# Fitting a nanobody to a methionine-rich patch on a sterol carrier protein

How does a binder get a grip on a surface that is oily in one place and polar right beside it? That was the problem posed by this site on a sterol carrier family protein from Rhodobacterales. Its helices presented a phenylalanine and three flexible methionines, while a neighbouring strand and loop offered backbone hydrogen bonds and a negatively charged aspartate.

The target sequence was: MSDVMAEAEAALKAKLADADIGGTVKFDIEGEGAIMVDDGGVRQGDDAADVTLKADADTFREILDGSLNPTAAFMGGKLTVDGDMGLAMKLASELG

The starting nanobody was: ELQLVESGGGLVQAGGSLTVSCAASGSSFSIYIMGWSRQAPGKERELVAEITSGGTTNYADTVKGRFTISRDNAKNTLYLQMNSLKPEDTAMYYCAAMAKLSGSTIWEPYWGQGTQVTVSG

Backbone model:
Amino acid sequence: MSDVMAEAEAALKAKLADADIGGTVKFDIEGEGAIMVDDGGVRQGDDAADVTLKADADTFREILDGSLNPTAAFMGGKLTVDGDMGLAMKLASELG
Amino acid sequence: ELQLVESGGGLVQAGGSLTVSCAASGSSFSIYIMGWSRQAPGKERELVAEITSGGTTNYADTVKGRFTISRDNAKNTLYLQMNSLKPEDTAMYYCAAMAKLSGSTIWEPYWGQGTQVTVSG
């Protein structure tokens, strides 16, 4: 387990503490691992999800610290969205 | 492959109006959201307006009440009506889409080449 994974998990827990996302989202951090998010909380894991968001660690760090808008990351090719785009957009609104 | 082509840009006086449009062409795509972004010289590109396939809109605070986004799904055309134009609205206006190929679960971004809007005065 790397510092990247622990940092990402902690940031997501803080950002999404009271969020109702209505599905299962996987954060696939390239070269590191995956984090699962659903209405039950945030945990490390690589399970089936309604949508998978894939990016490198720097991109996720910038998204989570607020310096990069998630939609801008997608439109710039830094973030891949696989699955339910509606759920991904709902999550993005909760992170902003 | 989805192609986006903007048109309707030009020179307009401050306080004036202009409509820009974006034609989307291609086959075998699902389009989730379309929108307009703009980039002025020396500035970062910024979201102006977006509209979902279901008609839900979102606007940047700087254009609310002046700009109206709409789409004609039968013609696969996106419009931006710009009223009460100001010199700070001068920019290259880019059409954008979030779309996926039929049979794919992966969404991709698409951009047009842009259309220049210049507001004088």

All structures and binding outcomes here were computed, not measured. Residues are numbered sequentially along each chain, without an antibody numbering scheme.

At the outset, the binder's CDR1 placed Tyr32 against a target helix. CDR3 supplied Met98, Thr105, Ile106, Trp107 and Pro109, and the framework added Trp111. A script chose the mutations, all in the binder, and each mutant was compared with the parent sequence, meaning the best design up to that point.

## p.Ile106Lys + p.Trp107Ile

In CDR3, Ile106 rested against target Asp82. Its neighbour Trp107 lay against target Phe74, Val81 and Met85, and hydrogen-bonded to the backbones of Val81 and Gly83. Replacing both greatly reduced predicted binding. The mutant could not be placed reliably on the target. Losing the broad indole ring was a plausible cause, although this pair could not separate the two mutations.

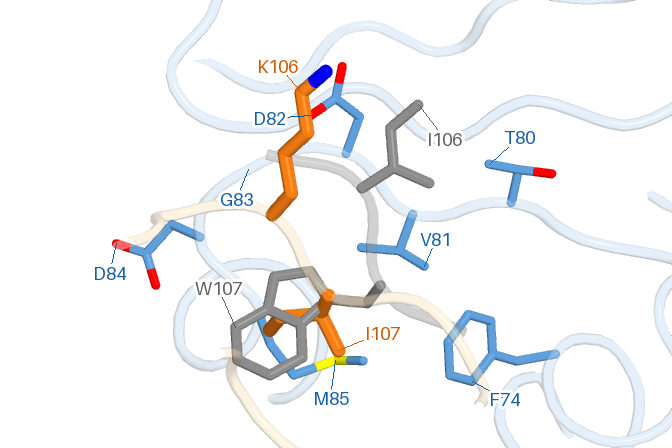
The p.Ile106Lys + p.Trp107Ile sites near target Phe74, Val81, Asp82 and Met85, with old side chains gray, new ones orange and target residues blue. These views use one predicted model apiece and draw its polar contacts as dashes; the description keeps to bonds found in a majority of the models.

## p.Ile33Trp

Ile33, in CDR1, only grazed target Met89. With tryptophan there, predicted binding improved, and this mutant became the parent sequence. Trp33 settled against target Thr71 and Met75. The larger ring probably covered surface that isoleucine could not reach, and aromatic rings generally pair well with methionine.

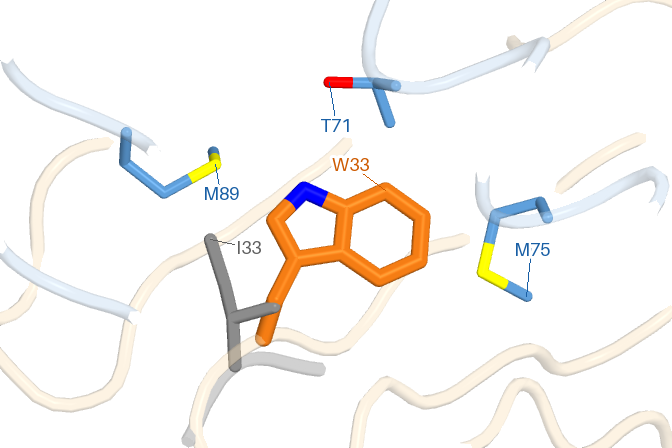
Binder p.Ile33Trp shown with target Thr71, Met75 and Met89.

## p.Thr105Glu

Thr105, in CDR3, made a hydrogen bond to target Asp82 and another, backbone to backbone, with Gly83. Glutamate reduced predicted binding. The backbone bond survived, but the bond to Asp82 was gone. A likely difficulty was that the mutation brought one negative charge close to another.

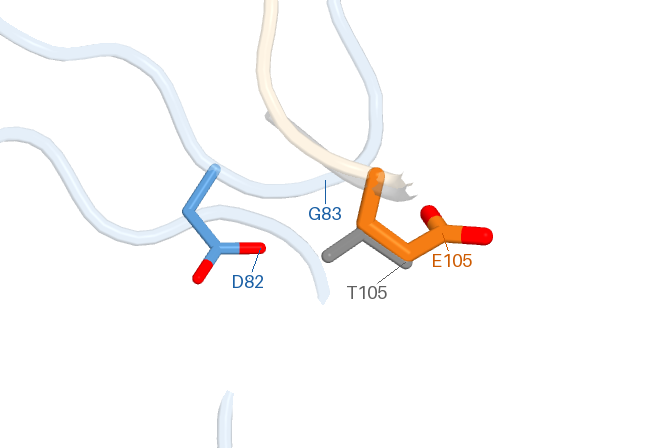
Binder p.Thr105Glu beside target Asp82 and Gly83.

## p.Pro109Ala

Further along CDR3, Pro109 sat against target Phe74 and Met75. Predicted binding was sharply reduced by alanine, and no dependable model of the complex emerged. Proline both offers a nonpolar ring and restricts the backbone, so the mutation may have cost packing and loop shape together.

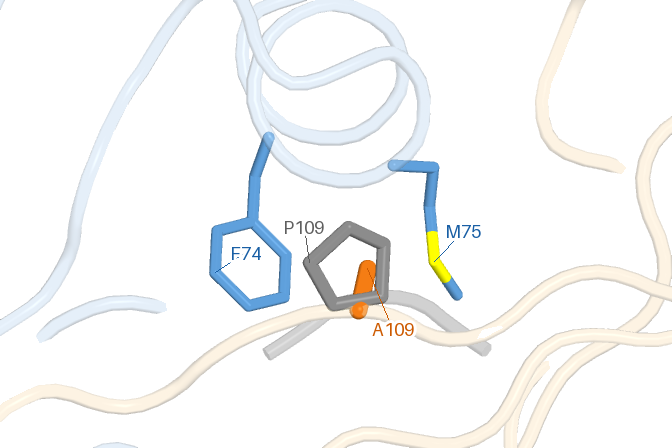
Binder p.Pro109Ala with target Phe74 and Met75.

## p.Ser28Asn + p.Trp33Ile

Both mutations fell in CDR1, where Ser28 had no consistent target contact and Trp33 touched target Thr71 and Met75. Predicted binding was reduced. Asn28 found no stable partner either, while Ile33 went back to brushing target Met89. Given the earlier single mutation at position 33, losing the tryptophan was the simplest explanation.

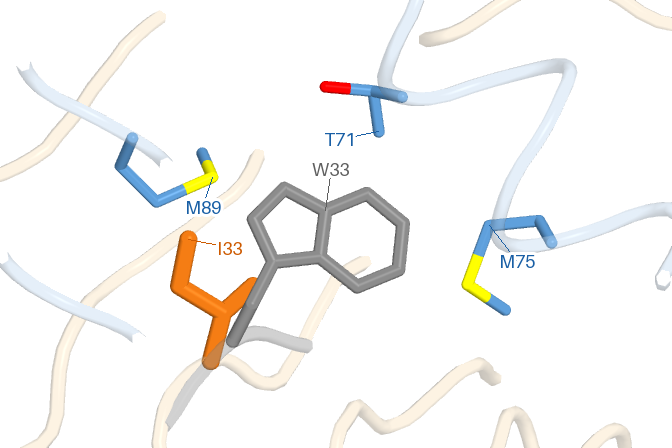
Binder p.Trp33Ile with target Thr71, Met75 and Met89.

## p.Trp107Ile

Here CDR3's Trp107, which spanned target Phe74, Val81 and Met85 and bonded to Gly83, was changed alone. The result was a large reduction in predicted binding, with no trustworthy placement of the nanobody. This mutation was therefore damaging without any lysine beside it. Presumably a short, branched side chain could replace neither the indole's area nor its hydrogen-bond donor.

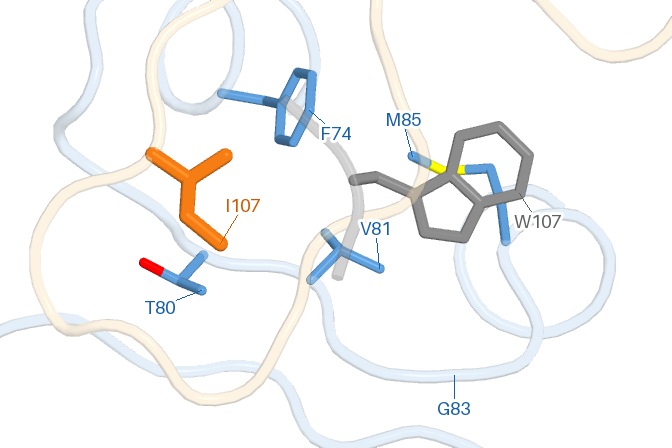
The p.Trp107Ile mutant laid onto the parent's pose, with target Phe74, Thr80, Val81, Gly83 and Met85.

## p.Tyr32Gln + p.Trp107Leu

Tyr32 in CDR1 covered target Met85, Gly86 and Met89, while Trp107 bridged the target's helices and strand. Together, these mutations greatly reduced predicted binding.

Gln32 kept only Met85. Leu107 still touched target Phe74, Val81 and Met85 and kept the backbone bond with Val81, but lost the bond to Gly83, whose backbone now bonded to binder Lys100. Removing two aromatic rings probably thinned the interface, though the share of each was unresolved.

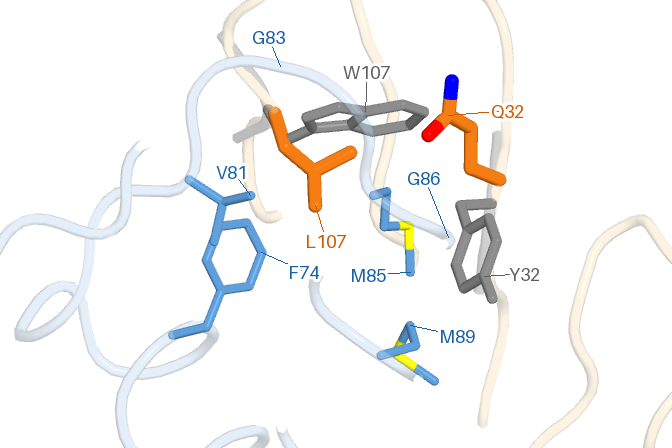
Binder p.Tyr32Gln + p.Trp107Leu among target Phe74, Val81, Gly83, Met85, Gly86 and Met89.

## p.Ala97Ser + p.Thr105Ser

In CDR3, Ala97 scarcely reached target Met75, and Thr105 bonded to target Asp82 and Gly83. The double serine mutant showed reduced predicted binding. Yet Ser105 kept both hydrogen bonds, and Ser97 made the same faint contact as alanine. The contacts did not explain this result.

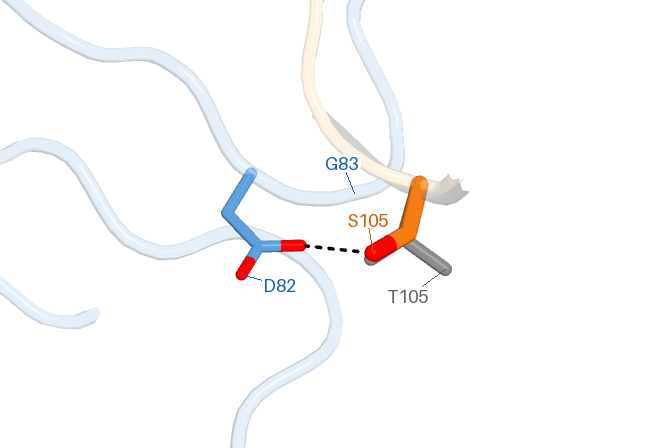
Binder p.Thr105Ser next to target Asp82 and Gly83.

## p.Pro109Leu

Leucine took the place of the CDR3 proline that lay on target Phe74 and Met75. Predicted binding was strongly reduced. Leu109 touched only Met75, and binder Met98 lost its contacts with target Thr71, Met75 and Met85. Those losses at a second position suggested that leucine had altered how the loop sat on the helices.

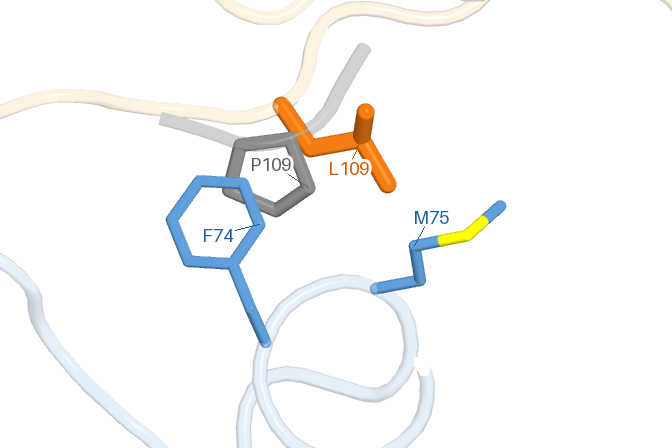
Binder p.Pro109Leu alongside target Phe74 and Met75.

## p.Met98Val

In the parent sequence, CDR3's Met98 reached target Thr71, Phe74, Met75 and Met85. Valine brought a steep reduction in predicted binding, and of those partners it kept only Phe74. Both side chains are hydrophobic, so the likely difference was shape: methionine can extend and bend between neighbours, whereas valine branches close to the backbone.

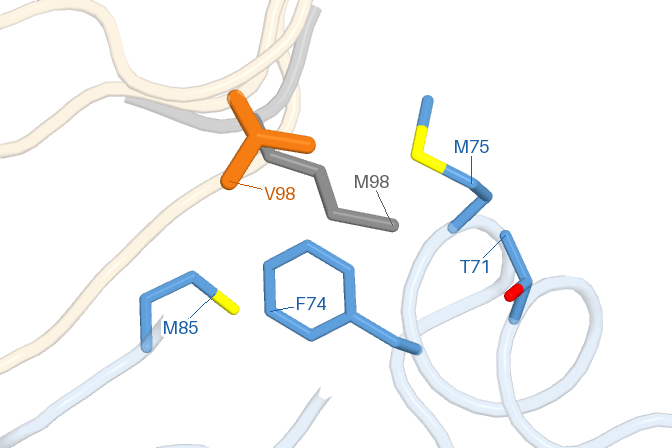
Binder p.Met98Val among target Thr71, Phe74, Met75 and Met85.

## p.Ile106Arg

This mutation put a positive charge in CDR3 where Ile106 leaned on target Asp82. Predicted binding was essentially unchanged, and the parent sequence was kept. Arg106 lay against target Thr80, with no salt bridge to Asp82 in the model. The position seemed tolerant, perhaps because a long side chain had room to turn elsewhere.

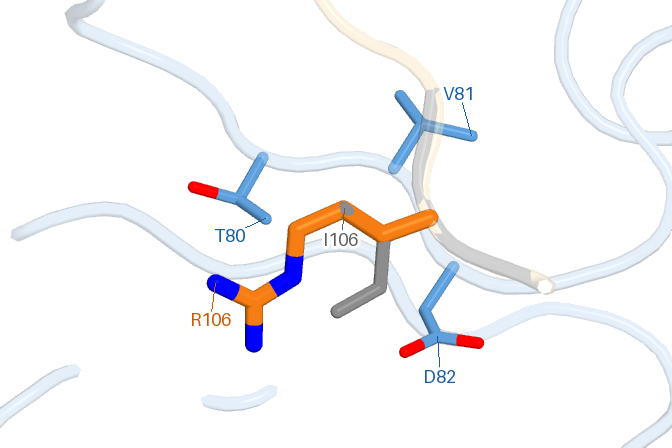
Binder p.Ile106Arg with target Thr80, Val81 and Asp82.

## p.Ile106Arg + p.Trp107Asn

Arginine again replaced the isoleucine beside target Asp82, while asparagine replaced the tryptophan on target Phe74, Val81 and Met85. Predicted binding was greatly reduced, and the mutant's position on the target was uncertain. Since arginine alone had been neutral, suspicion fell on Asn107, a small polar residue facing a nonpolar patch.

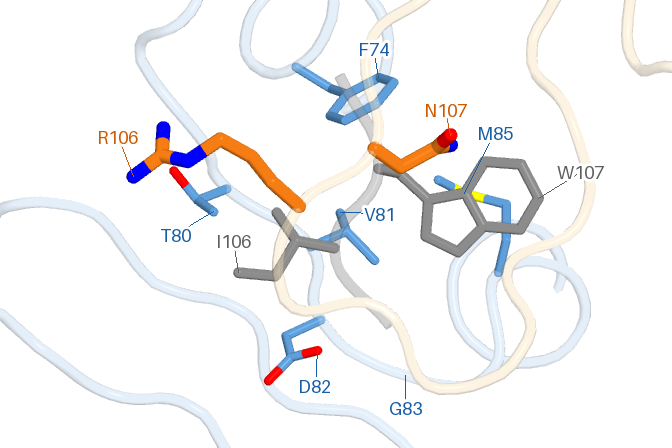
Binder p.Ile106Arg + p.Trp107Asn near target Phe74, Val81, Asp82 and Met85.

## p.Ala96Val

Ala96, at the base of CDR3, made only glancing contact with target Met75. Enlarging it to valine reduced predicted binding. Val96 did press against Met75, but binder Met98 lost its own contact with that residue. The added bulk may have displaced a more useful interaction.

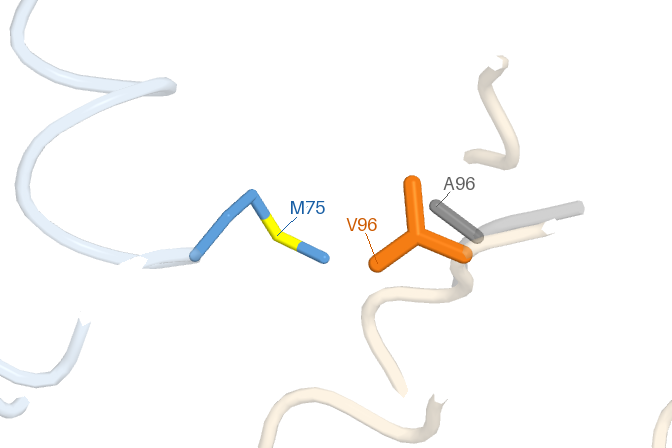
Binder p.Ala96Val beside target Met75.

## p.Thr105Lys + p.Tyr110Ile

Within CDR3, Thr105 bonded to target Asp82 and Gly83, and Tyr110 skimmed target Met75. This pair left predicted binding about the same and was not carried forward.

Lys105 lost the bond to Asp82 but kept the backbone bond with Gly83 and also rested against it. Ile110 stayed peripheral, and binder Met98 gained contact with target Met89. The Asp82 bond thus appeared dispensable here, which supported charge as glutamate's problem, although the other changes might have compensated.

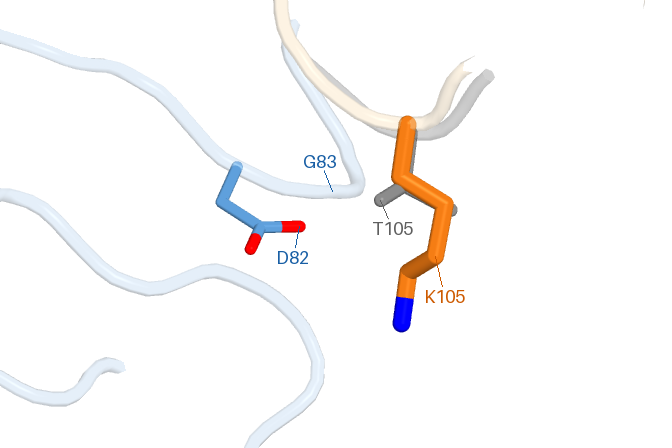
Binder p.Thr105Lys with target Asp82 and Gly83.

## p.Tyr32Ile + p.Ile106Leu

CDR1's Tyr32 lay across target Met85, Gly86 and Met89, and CDR3's Ile106 touched target Asp82. Predicted binding improved, and both mutations joined Trp33 in the parent sequence.

Ile32 kept the two methionines but not Gly86, while Leu106 still met Asp82. An aliphatic side chain may have fitted the methionines better, or leucine may have suited the loop. No new contact accounted for the gain, and neither mutation was tested alone.

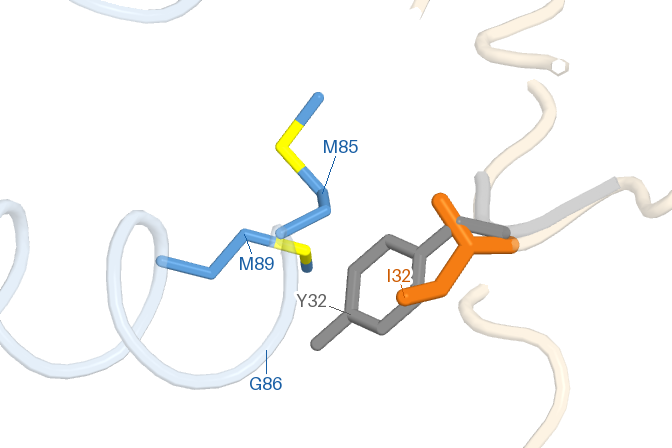
Binder p.Tyr32Ile with target Met85, Gly86 and Met89.

## p.Thr105Glu + p.Glu108Gly

These CDR3 mutations replaced Thr105, the partner of target Asp82 and Gly83, and Glu108, which hardly touched target Phe74. Predicted binding was sharply reduced. Glu105 again kept only the backbone bond with Gly83, and Gly108 remained at the margin. Charge repulsion may have been compounded by a looser loop, but the glycine's effect was not isolated.

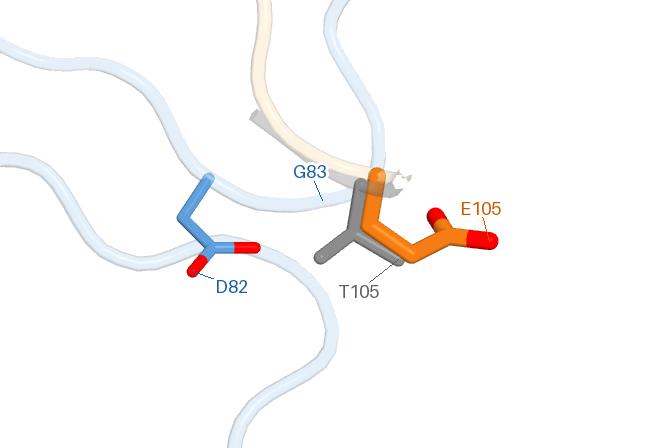
Binder p.Thr105Glu shown with target Asp82 and Gly83.

## p.Thr52Val + p.Pro109Met

Thr52, in CDR2, just reached target Met89, while CDR3's Pro109 rested on target Phe74 and Met75. For this mutant, predicted binding was greatly reduced.

Locally, Val52 now pressed on Met89, and Met109 kept both of proline's partners. Elsewhere, however, binder Trp33, Met98 and Leu106 lost contact with target Thr71, Met75 and Asp82, respectively. The pattern fitted a role for proline in positioning the binder, though Val52 could have contributed.

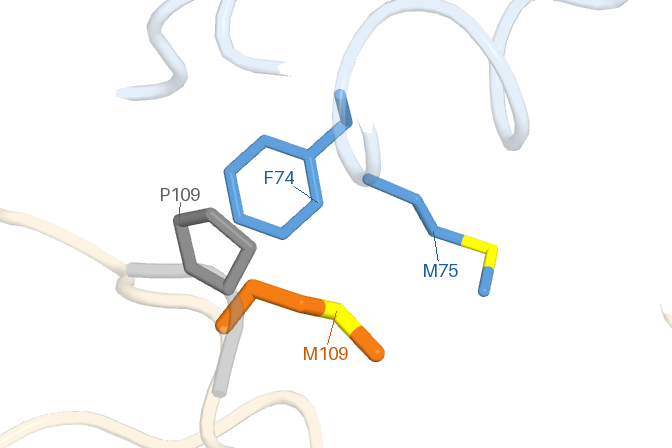
Binder p.Pro109Met next to target Phe74 and Met75.

## What this target wants from a binder

The best design carried p.Tyr32Ile + p.Ile33Trp + p.Ile106Leu. Its predicted binding was greatly improved over the start, and its interface was modelled with confidence.

Its sequence was: ELQLVESGGGLVQAGGSLTVSCAASGSSFSIIWMGWSRQAPGKERELVAEITSGGTTNYADTVKGRFTISRDNAKNTLYLQMNSLKPEDTAMYYCAAMAKLSGSTLWEPYWGQGTQVTVSG

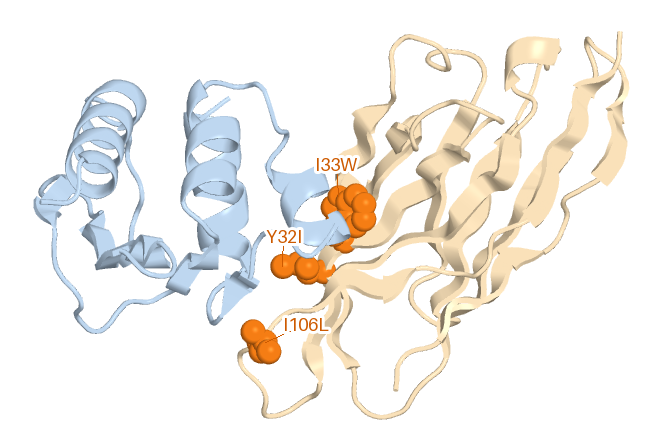
The whole final complex, with the target pale blue, the binder pale orange and the side chains that differ from the start as orange spheres.

The predictions favored a CDR3 core of three particular shapes. Tryptophan at 107 joined packing on target Phe74, Val81 and Met85 with hydrogen bonds to the target backbone. A long, flexible methionine at 98 reached target Thr71, Phe74 and Met75. Proline at 109 covered Phe74 and Met75 and probably held the loop in place. Framework Trp111 also gripped target Met75, but was never varied.

Around that core, the predictions favored a large aromatic ring at binder position 33 and nonpolar surface at 32, facing the target's methionines. Isoleucine at 32 did best in company with leucine at 106, a position that also accepted arginine. Position 105 kept its backbone bond to target Gly83 with every substitution tried, and no mutant there surpassed threonine.

They disfavored a negative charge at 105 beside target Asp82, extra bulk at 96, the smaller residues tried at 98 and 107, and every replacement tried for Pro109. Even on this oily site, being hydrophobic was not enough: in the models, a side chain also had to fit without costing its neighbours their contacts.